The target was the DNA repair protein RecO from Clostridia.

Target sequence: MPGLFQAEGIVLKSRDYQETDQLLTILTRTHGKLEAIVKGVRKPRSSLRSGTQQLCRSRFLFYAGKSLATVTQCEVQEIYGPLRQDLKRLAYAYYLVEIADGVVMPGQVNQAMYLLLQQGLEALGELEPALVARAFEARTLKLLGLAPRLEACALCQRELKGNGRVAIAPAAGGALCPECRGHQGREYLVSRGGVKTWQQLNRLNWSYLKRLQINPMLMGELGEVMPAFLEYYLDRRLRSRAFINEIGGDNIDGPGKNRPVAQAPGT

Starting minibinder sequence: GKTKEELEEKYYPNSELFNFARQILSNYQLFSDEELEEVQRAFRRMFKEEDPELFGFIMFLFDEYYKKYRG

Modelled complex:
């Protein structure tokens, strides 16, 4: 039939629409990020309700429209129940969703980002949420071709000698030597251990993440600088990240709260 | 002022924290009072000065659910 198409998708956002309907933003595996209406879903007997909830991964049958698709059928594949019952894990799930939603343009197919979001949501059910967030951030940057240059100065390509902290600037795309600092906007001071951990996050698969030892100080350093790279790319704040910090999932405690050096007067 | 529906339309799809609040509310009875208070404190610290309308709307929704399930 013209206009019918099938796709797996993860519901990123929903809102009530009119009296009985909902509008969804869905990241699909094969048809990109699309907007869809679910008619009658708020009625008590709707068969579409379980598979169209936020965060659900489902197989959808869509009817194409000019600006909105219509969900005609859905078969739920994963509801992520444990995440919905754990406040901290739920907040991190919405953080991953916020990132994915910001990265994928409407209608643009991005199967790699779909699969990464699916993997991240599954990992949130099994692994430490902060670790999952760091891995998701690193891999998102890698998928975008924006993984920071950490092995050498991002501007002059000179070797980063010494054992001290490394200045890392999102605007520069990576680490800066002492001579290139000061002209690239906000900079973050990251220990050599933090740099090594970031490089490991770029390389390790999900099955090995649980073996990665990240002490609270390193987690704090990475939790400041890695979101900053994404925010620079997206040209906006990641509101869910700030919320995670506020709900008593403190940042990884330790002295590692990393403040921008070039941006903070008197630091 | 604005209806509940008008406020929902304003903040969808661009407010991830509004969507998060709705997800918590959809499972309201599964969370303890302490957890729900923690969420409300976090929203207050983040939004009360920056987006008082969103903060007020979220607090209104939490109060509505409290009356429904615990009041």
């Amino acid at each position: 039939m013209p206009g019918l198409f099938q796709a797996e998708g993860i519901v990123l956002k929903s809102r009530d629409y009119q009296e009985t309907d909902q509008l969804l933003t869905i990241l699909t595996r094969t048809h990109g990020k699309l907007e869809a209406i679910v008619k009658g879903v708020r009625k008590p007997r709707s068969s579409l309700r379980s598979g169209t909830q936020q965060l659900c991964r489902s197989r959808f049958l869509f009817y194409a429209g000019k600006s909105l698709a219509t969900v005609t059928q859905c078969e739920v594949q994963e509801i992520y129940g444990p995440l919905r019952q754990d406040l901290k894990r739920l907040a991190y799930a919405y953080y991953l969703v916020e990132i994915a939603d910001g990265v994928v343009m409407p209608g643009q197919v991005n199967q790699a980002m779909y699969l990464l979001l699916q993997q991240g949501l599954e990992a949130l059910g099994e692994l430490e949420p902060a670790l999952v967030a760091r891995a998701f951030e690193a891999r998102t940057l890698k998928l975008l071709g924006l993984a920071p240059r950490l092995e050498a100065c991002a501007l002059c390509q000179r070797e980063l000698k010494g054992n001290g902290r490394v200045a890392i600037a999102p605007a520069a795309g990576g680490a800066l030597c002492p001579e290139c600092r000061g002209h690239q906007g906000r900079e973050y001071l990251v220990s050599r251990g933090g740099v090594k951990t970031w490089q490991q996050l770029n390389r390790l698969n999900w099955s090995y993440l649980k073996r990665l030892q990240i002490n609270p100080m390193l987690m704090g350093e990475l939790g400041e600088v890695m979101p900053a790279f994404l925010e620079y790319y997206l040209d906006r704040r990641l509101r869910s990240r700030a919320f995670i910090n506020e709900i008593g999932g403190d940042n990884i405690d330790g002295p590692g709260k990393n403040r921008p050096v070039a941006q903070a007067p008197g630091t | 002022g604005k209806t509940k529906e008008e406020l929902e339309e304003k903040y969808y799809p661009n407010s991830e924290l509004f969507n998060f609040a709705r997800q918590i509310l959809s499972n309201y009875q599964l969370f303890s009072d302490e957890e729900l208070e923690e969420v409300q404190r976090a929203f207050r610290r983040m939004f009360k000065e920056e987006d008082p309308e969103l903060f007020g709307f979220i607090m209104f929704l939490f109060d509505e659910y409290y009356k429904k399930y615990r009041g």

All structures and binding effects described here were computed, not measured.

## Mutant 1: L30N

L30N was predicted to be beneficial. In the binder's second helix, leucine had simply rested against target Q85. Asparagine lay against target R84 and Q85 and hydrogen-bonded to Q85 and the R84 backbone, while the binder shifted its position. An amide plausibly suited this polar patch, and the mutant became the parent sequence.

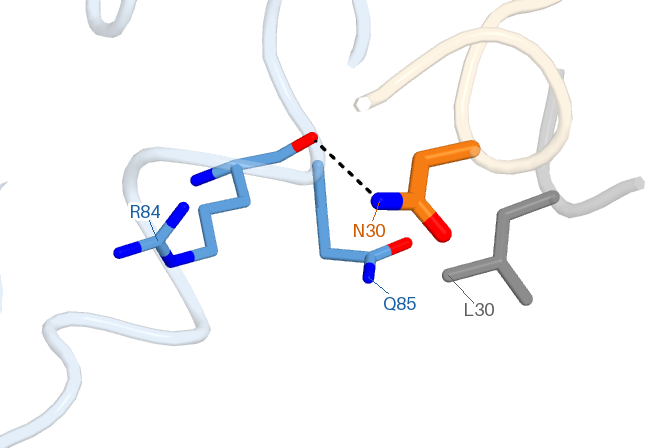
L30N is shown with target R84 and Q85, with the old side chain gray, the new one orange and target residues blue. The close-ups each come from a single predicted structure, whose polar contacts are dashed; the discussion ignores those that don't recur across predictions.

## Mutant 2: E38K

Predicted affinity increased with E38K, which was carried forward. Both side chains at this third-helix position lay against target I247, so the direct contact did not explain the gain. The binder did move, bringing its M46 against target E246, and a positive charge may have been more welcome near that acidic residue.

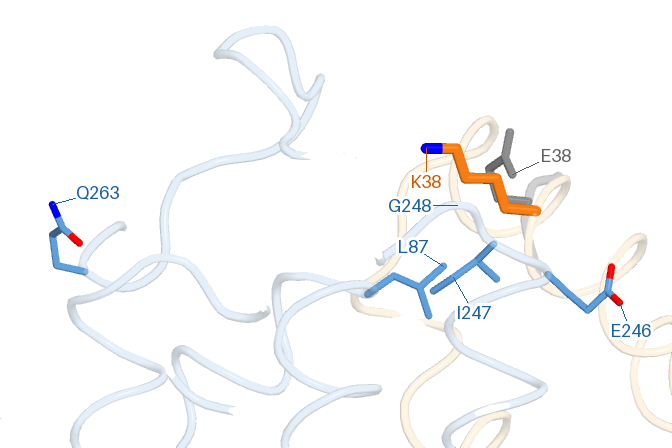
E38K is shown with target L87, E246 and I247.

## Mutant 3: F43I

F43I came out far behind in the prediction and was dropped. The third-helix phenylalanine had packed against target F243, which isoleucine only grazed. The binder shifted, and its L17 and Q23 lost contacts with target R239 and S14, respectively. Isoleucine branches close to the backbone and may have fitted this helical site poorly.

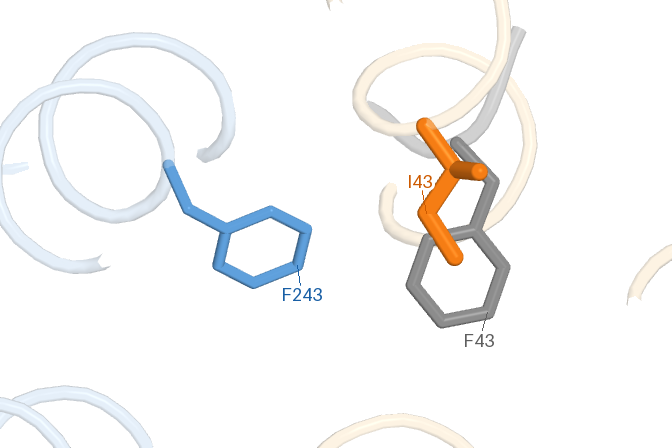
F43I is shown beside target F243.

## Mutant 4: F31E

With F31E, predicted affinity was much lower, so the parent sequence stayed. From a binder loop, F31 had covered target L87 and L90, whereas glutamate found no lasting partner. The binder moved, and its N30 lost hold of target R84. The likely cost was placing a charge where the target offered hydrocarbon.

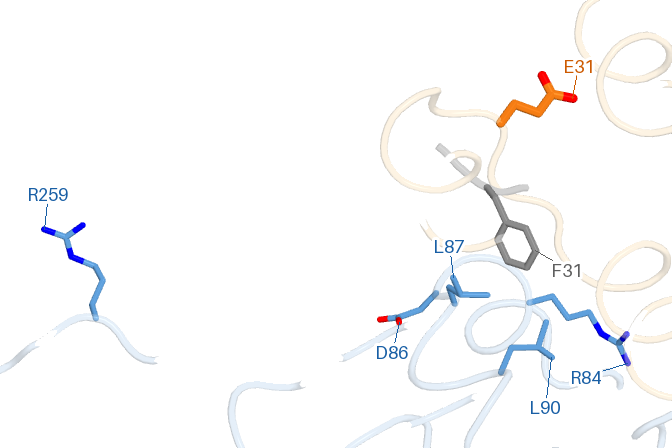
F31E is shown with target R84, D86, L87 and L90.

## Mutant 5: N30Q+M46F

N30Q+M46F was expected to reduce affinity and was not kept. The longer Q30 lost asparagine's hydrogen bonds to target R84 and Q85. In the binder's third helix, M46 had spanned target A242, F243 and E246, but the more rigid phenylalanine retained only A242. Either substitution, or both, could have been responsible.

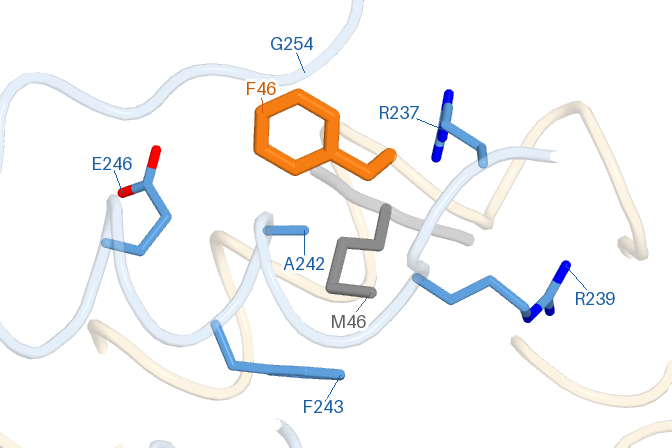
M46F is shown with target A242, F243 and E246.

## Mutant 6: E50D

E50D was predicted to be neutral, leaving the parent sequence unchanged. The binder's loop glutamate had formed a salt bridge with target R239, while the shorter aspartate made no persistent contact. That bridge apparently contributed little, as is common when water competes for the charges.

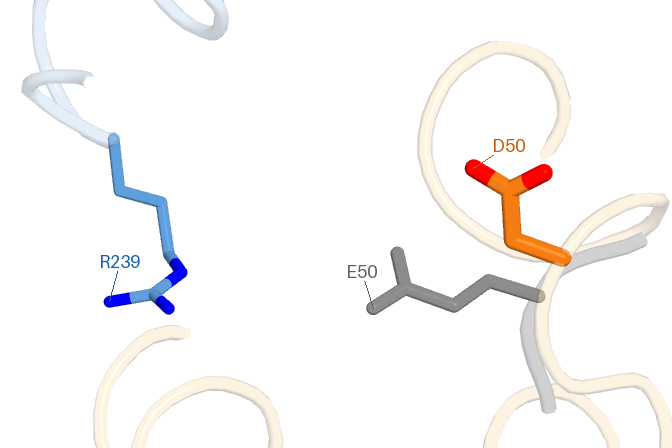
E50D is shown beside target R239.

## Mutant 7: Q23L

Predicted affinity increased greatly with Q23L, which entered the parent sequence. In the second helix, glutamine had hydrogen-bonded to target Q54 and the S14 backbone and lain against Q54 and Y94. As the binder resettled, leucine kept that packing, added target L90 and bonded to Q54 through its own backbone. Nonpolar contact with L90 and Y94 probably outweighed the lost side-chain hydrogen bonds.

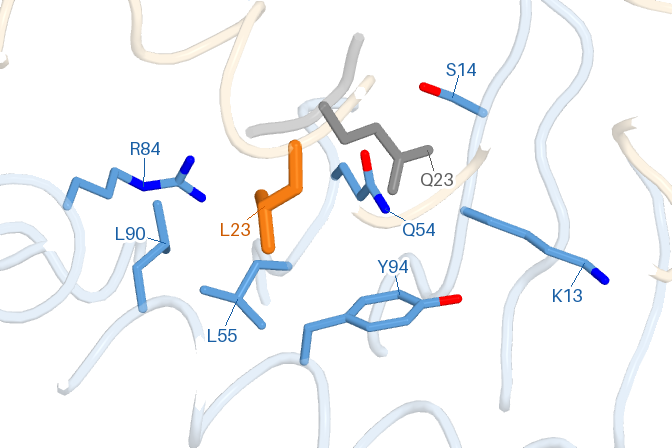
Q23L is shown with target S14, Q54, L90 and Y94.

## Mutant 8: Y12F

Y12F left predicted affinity about the same and was not adopted. The first-helix tyrosine had hydrogen-bonded to target K13 and T25. Phenylalanine gave up those bonds but still lay across target strand residues K13, S14, R15 and L23, adding L24. This suggested that the hydroxyl was dispensable while the ring stayed in place.

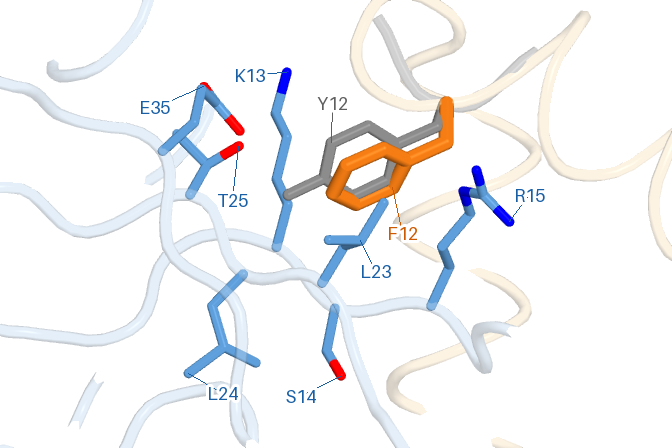
Y12F is shown with target K13, S14, R15, L23, L24 and T25.

## Mutant 9: E5R+L17F

The pair E5R+L17F was predicted to be deleterious and was set aside. In the first helix, arginine traded a hydrogen bond to the target Q18 backbone for packing against Q18 and a salt bridge with target E19. In the second, F17 met target R239 as leucine had. Binder E8 and Y12 lost some contacts, which may have outweighed the new bridge, but neither substitution was tested alone.

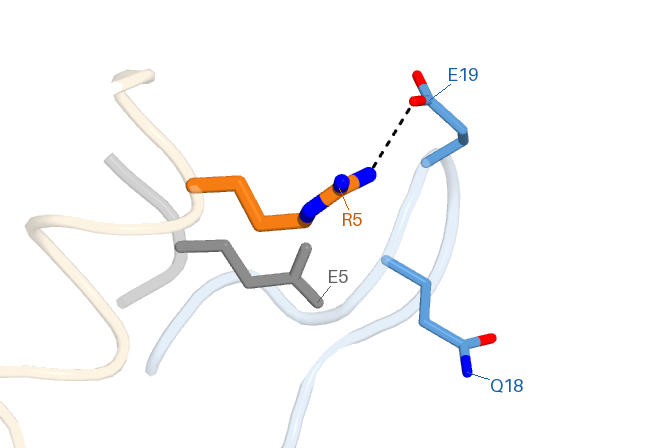
E5R is shown with target Q18 and E19.

## Mutant 10: N30L

The reversion N30L came out about level in the prediction, and N30 stayed. Leucine leaned on target R84 but lost the hydrogen bonds to R84 and Q85. Asparagine's earlier advantage therefore seemed to depend on context, since the parent sequence had by now acquired K38 and L23 and sat differently on the target.

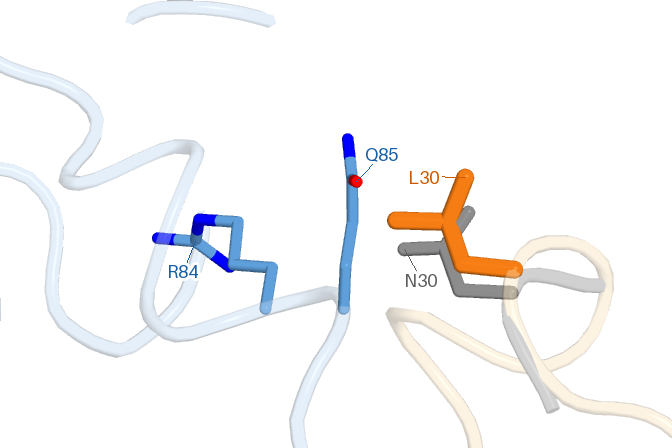
N30L is shown with target R84 and Q85.

## Mutant 11: N27Q

N27Q was expected to have little effect on affinity and was not retained. This second-helix position lost its hydrogen bond to target R84 but stayed against R84 and L90. The bond may have been minor, or offset by gains such as a salt bridge between binder E16 and target K13.

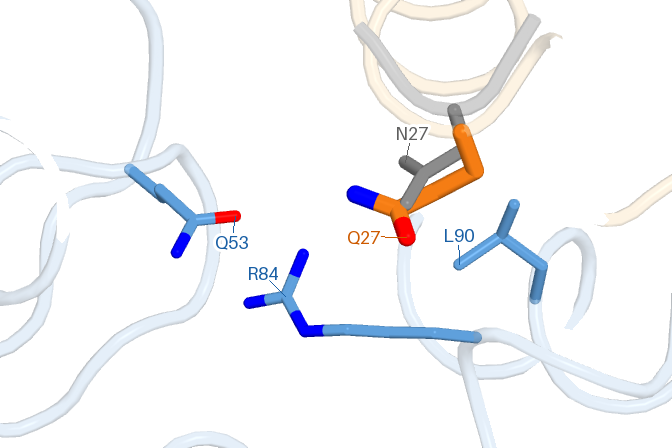
N27Q is shown with target Q53, R84 and L90.

## Mutant 12: F43L

F43L was predicted to be neutral, so the parent sequence kept F43. Like isoleucine, leucine scarcely reached target F243, so losing that contact could not alone account for the large predicted penalty of F43I. Leucine's better fit in helices was a possible explanation, although the two mutants also had different parent sequences.

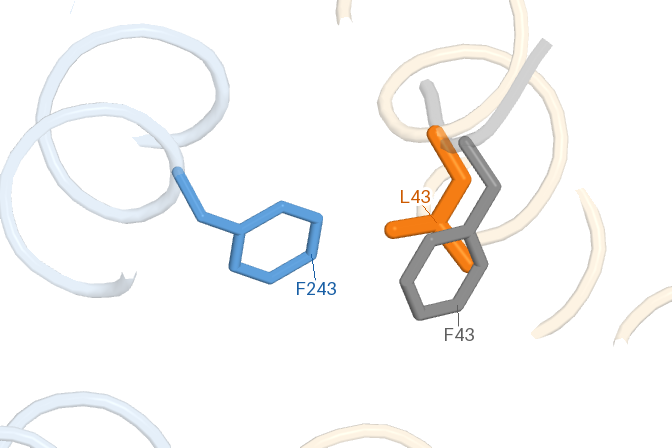
F43L is shown beside target F243.

## Mutant 13: R45N

Predicted affinity hardly changed with R45N, and arginine was retained. The salt bridge from the binder's third helix to target E246 gave way to a hydrogen bond with the same residue. An uncharged polar partner appeared to be sufficient here.

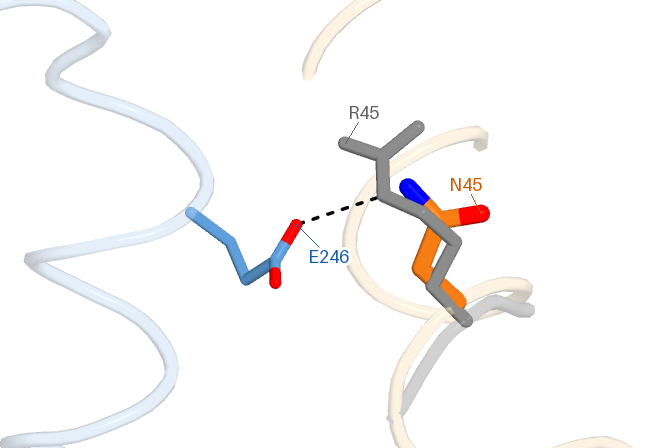
R45N is shown beside target E246.

## Mutant 14: L23S+E50Y

L23S+E50Y decreased predicted affinity sharply and was discarded. Binder S23 hydrogen-bonded to target Q54 and Y94 but no longer reached L90. Binder Y50 exchanged the salt bridge to target R239 for contact with A264 and P265, and the whole binder shifted. Because E50D had lost that bridge harmlessly, removing the leucine was the likelier cause, though an effect of the bulky tyrosine could not be excluded.

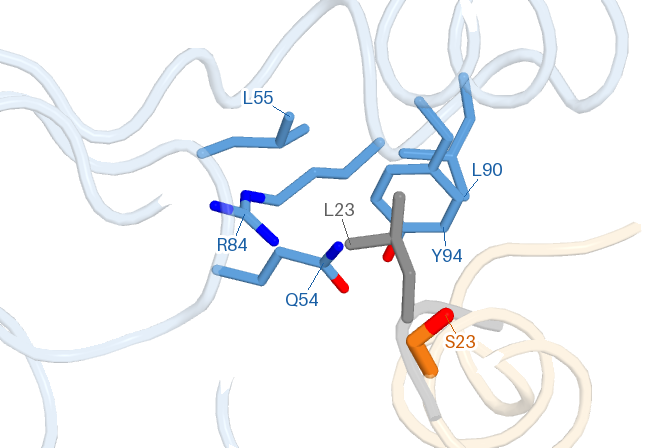
L23S is shown with target Q54, L90 and Y94.

## Mutant 15: E16P+F20L

E16P+F20L came out ahead in the prediction, and both substitutions were kept. Binder E16 had formed a salt bridge with target R236 but sat near the like-charged target E98. Proline instead rested against target E98 and R239. Binder L20 preserved phenylalanine's contacts with target Y94 and F243 while losing A91, and binder I24 gained contact with target L87. Relief of charge repulsion, proline's compatibility with the start of a helix or the smaller leucine's fit might have helped, but their shares could not be separated.

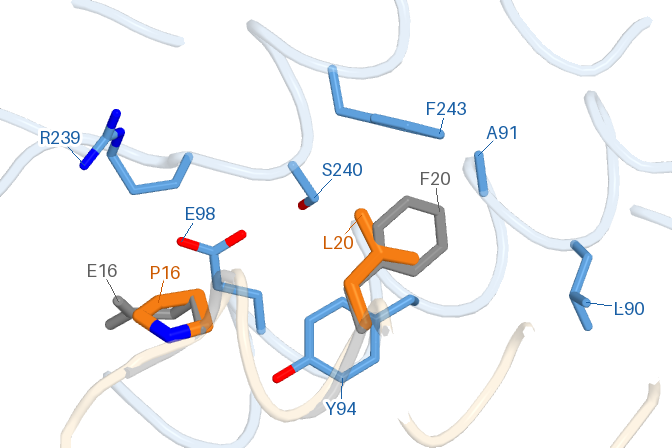
E16P+F20L is shown with target A91, Y94, E98, R239 and F243.

## What the predictions favored

The best design carried E16P+F20L+Q23L+L30N+E38K, and its predicted affinity was far higher than that of the starting minibinder.

Final sequence: GKTKEELEEKYYPNSPLFNLARLILSNYQNFSDEELEKVQRAFRRMFKEEDPELFGFIMFLFDEYYKKYRG

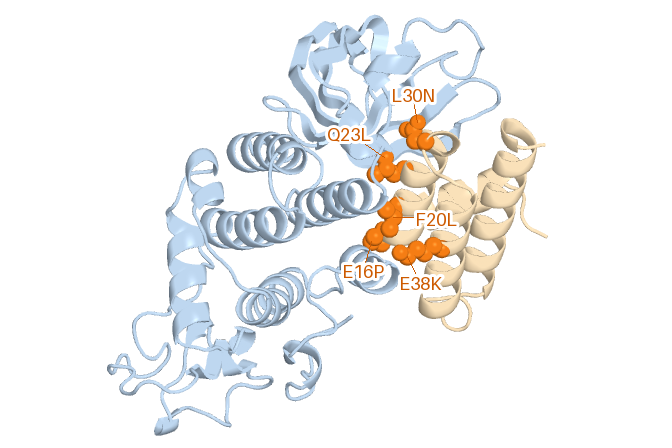
The whole final complex is shown with the target pale blue, the binder pale orange and the side chains that differ from the start as orange spheres.

The predictions favored a hydrophobic binder face over target L87, L90, Y94 and F243. The clearest evidence was for leucine at binder position 23 and phenylalanine at 31, with binder L20, I24, V39, A42, F43 and M46 completing that face. Beside it, tyrosine or phenylalanine at binder position 12 covered the target strands about equally well.

Around this core, the predictions preferred lysine to glutamate at binder position 38, and favored proline at 16 together with leucine at 20. Asparagine at 30 helped in one background only, and individual side-chain hydrogen bonds or salt bridges at positions 12, 27, 45 and 50 appeared replaceable.

The predictions argued against glutamate at binder position 31, isoleucine at 43 and polar side chains at 23, as well as the pairs N30Q+M46F and E5R+L17F. Overall, they favored preserving well-fitted nonpolar contact over adding polar bonds at its edges.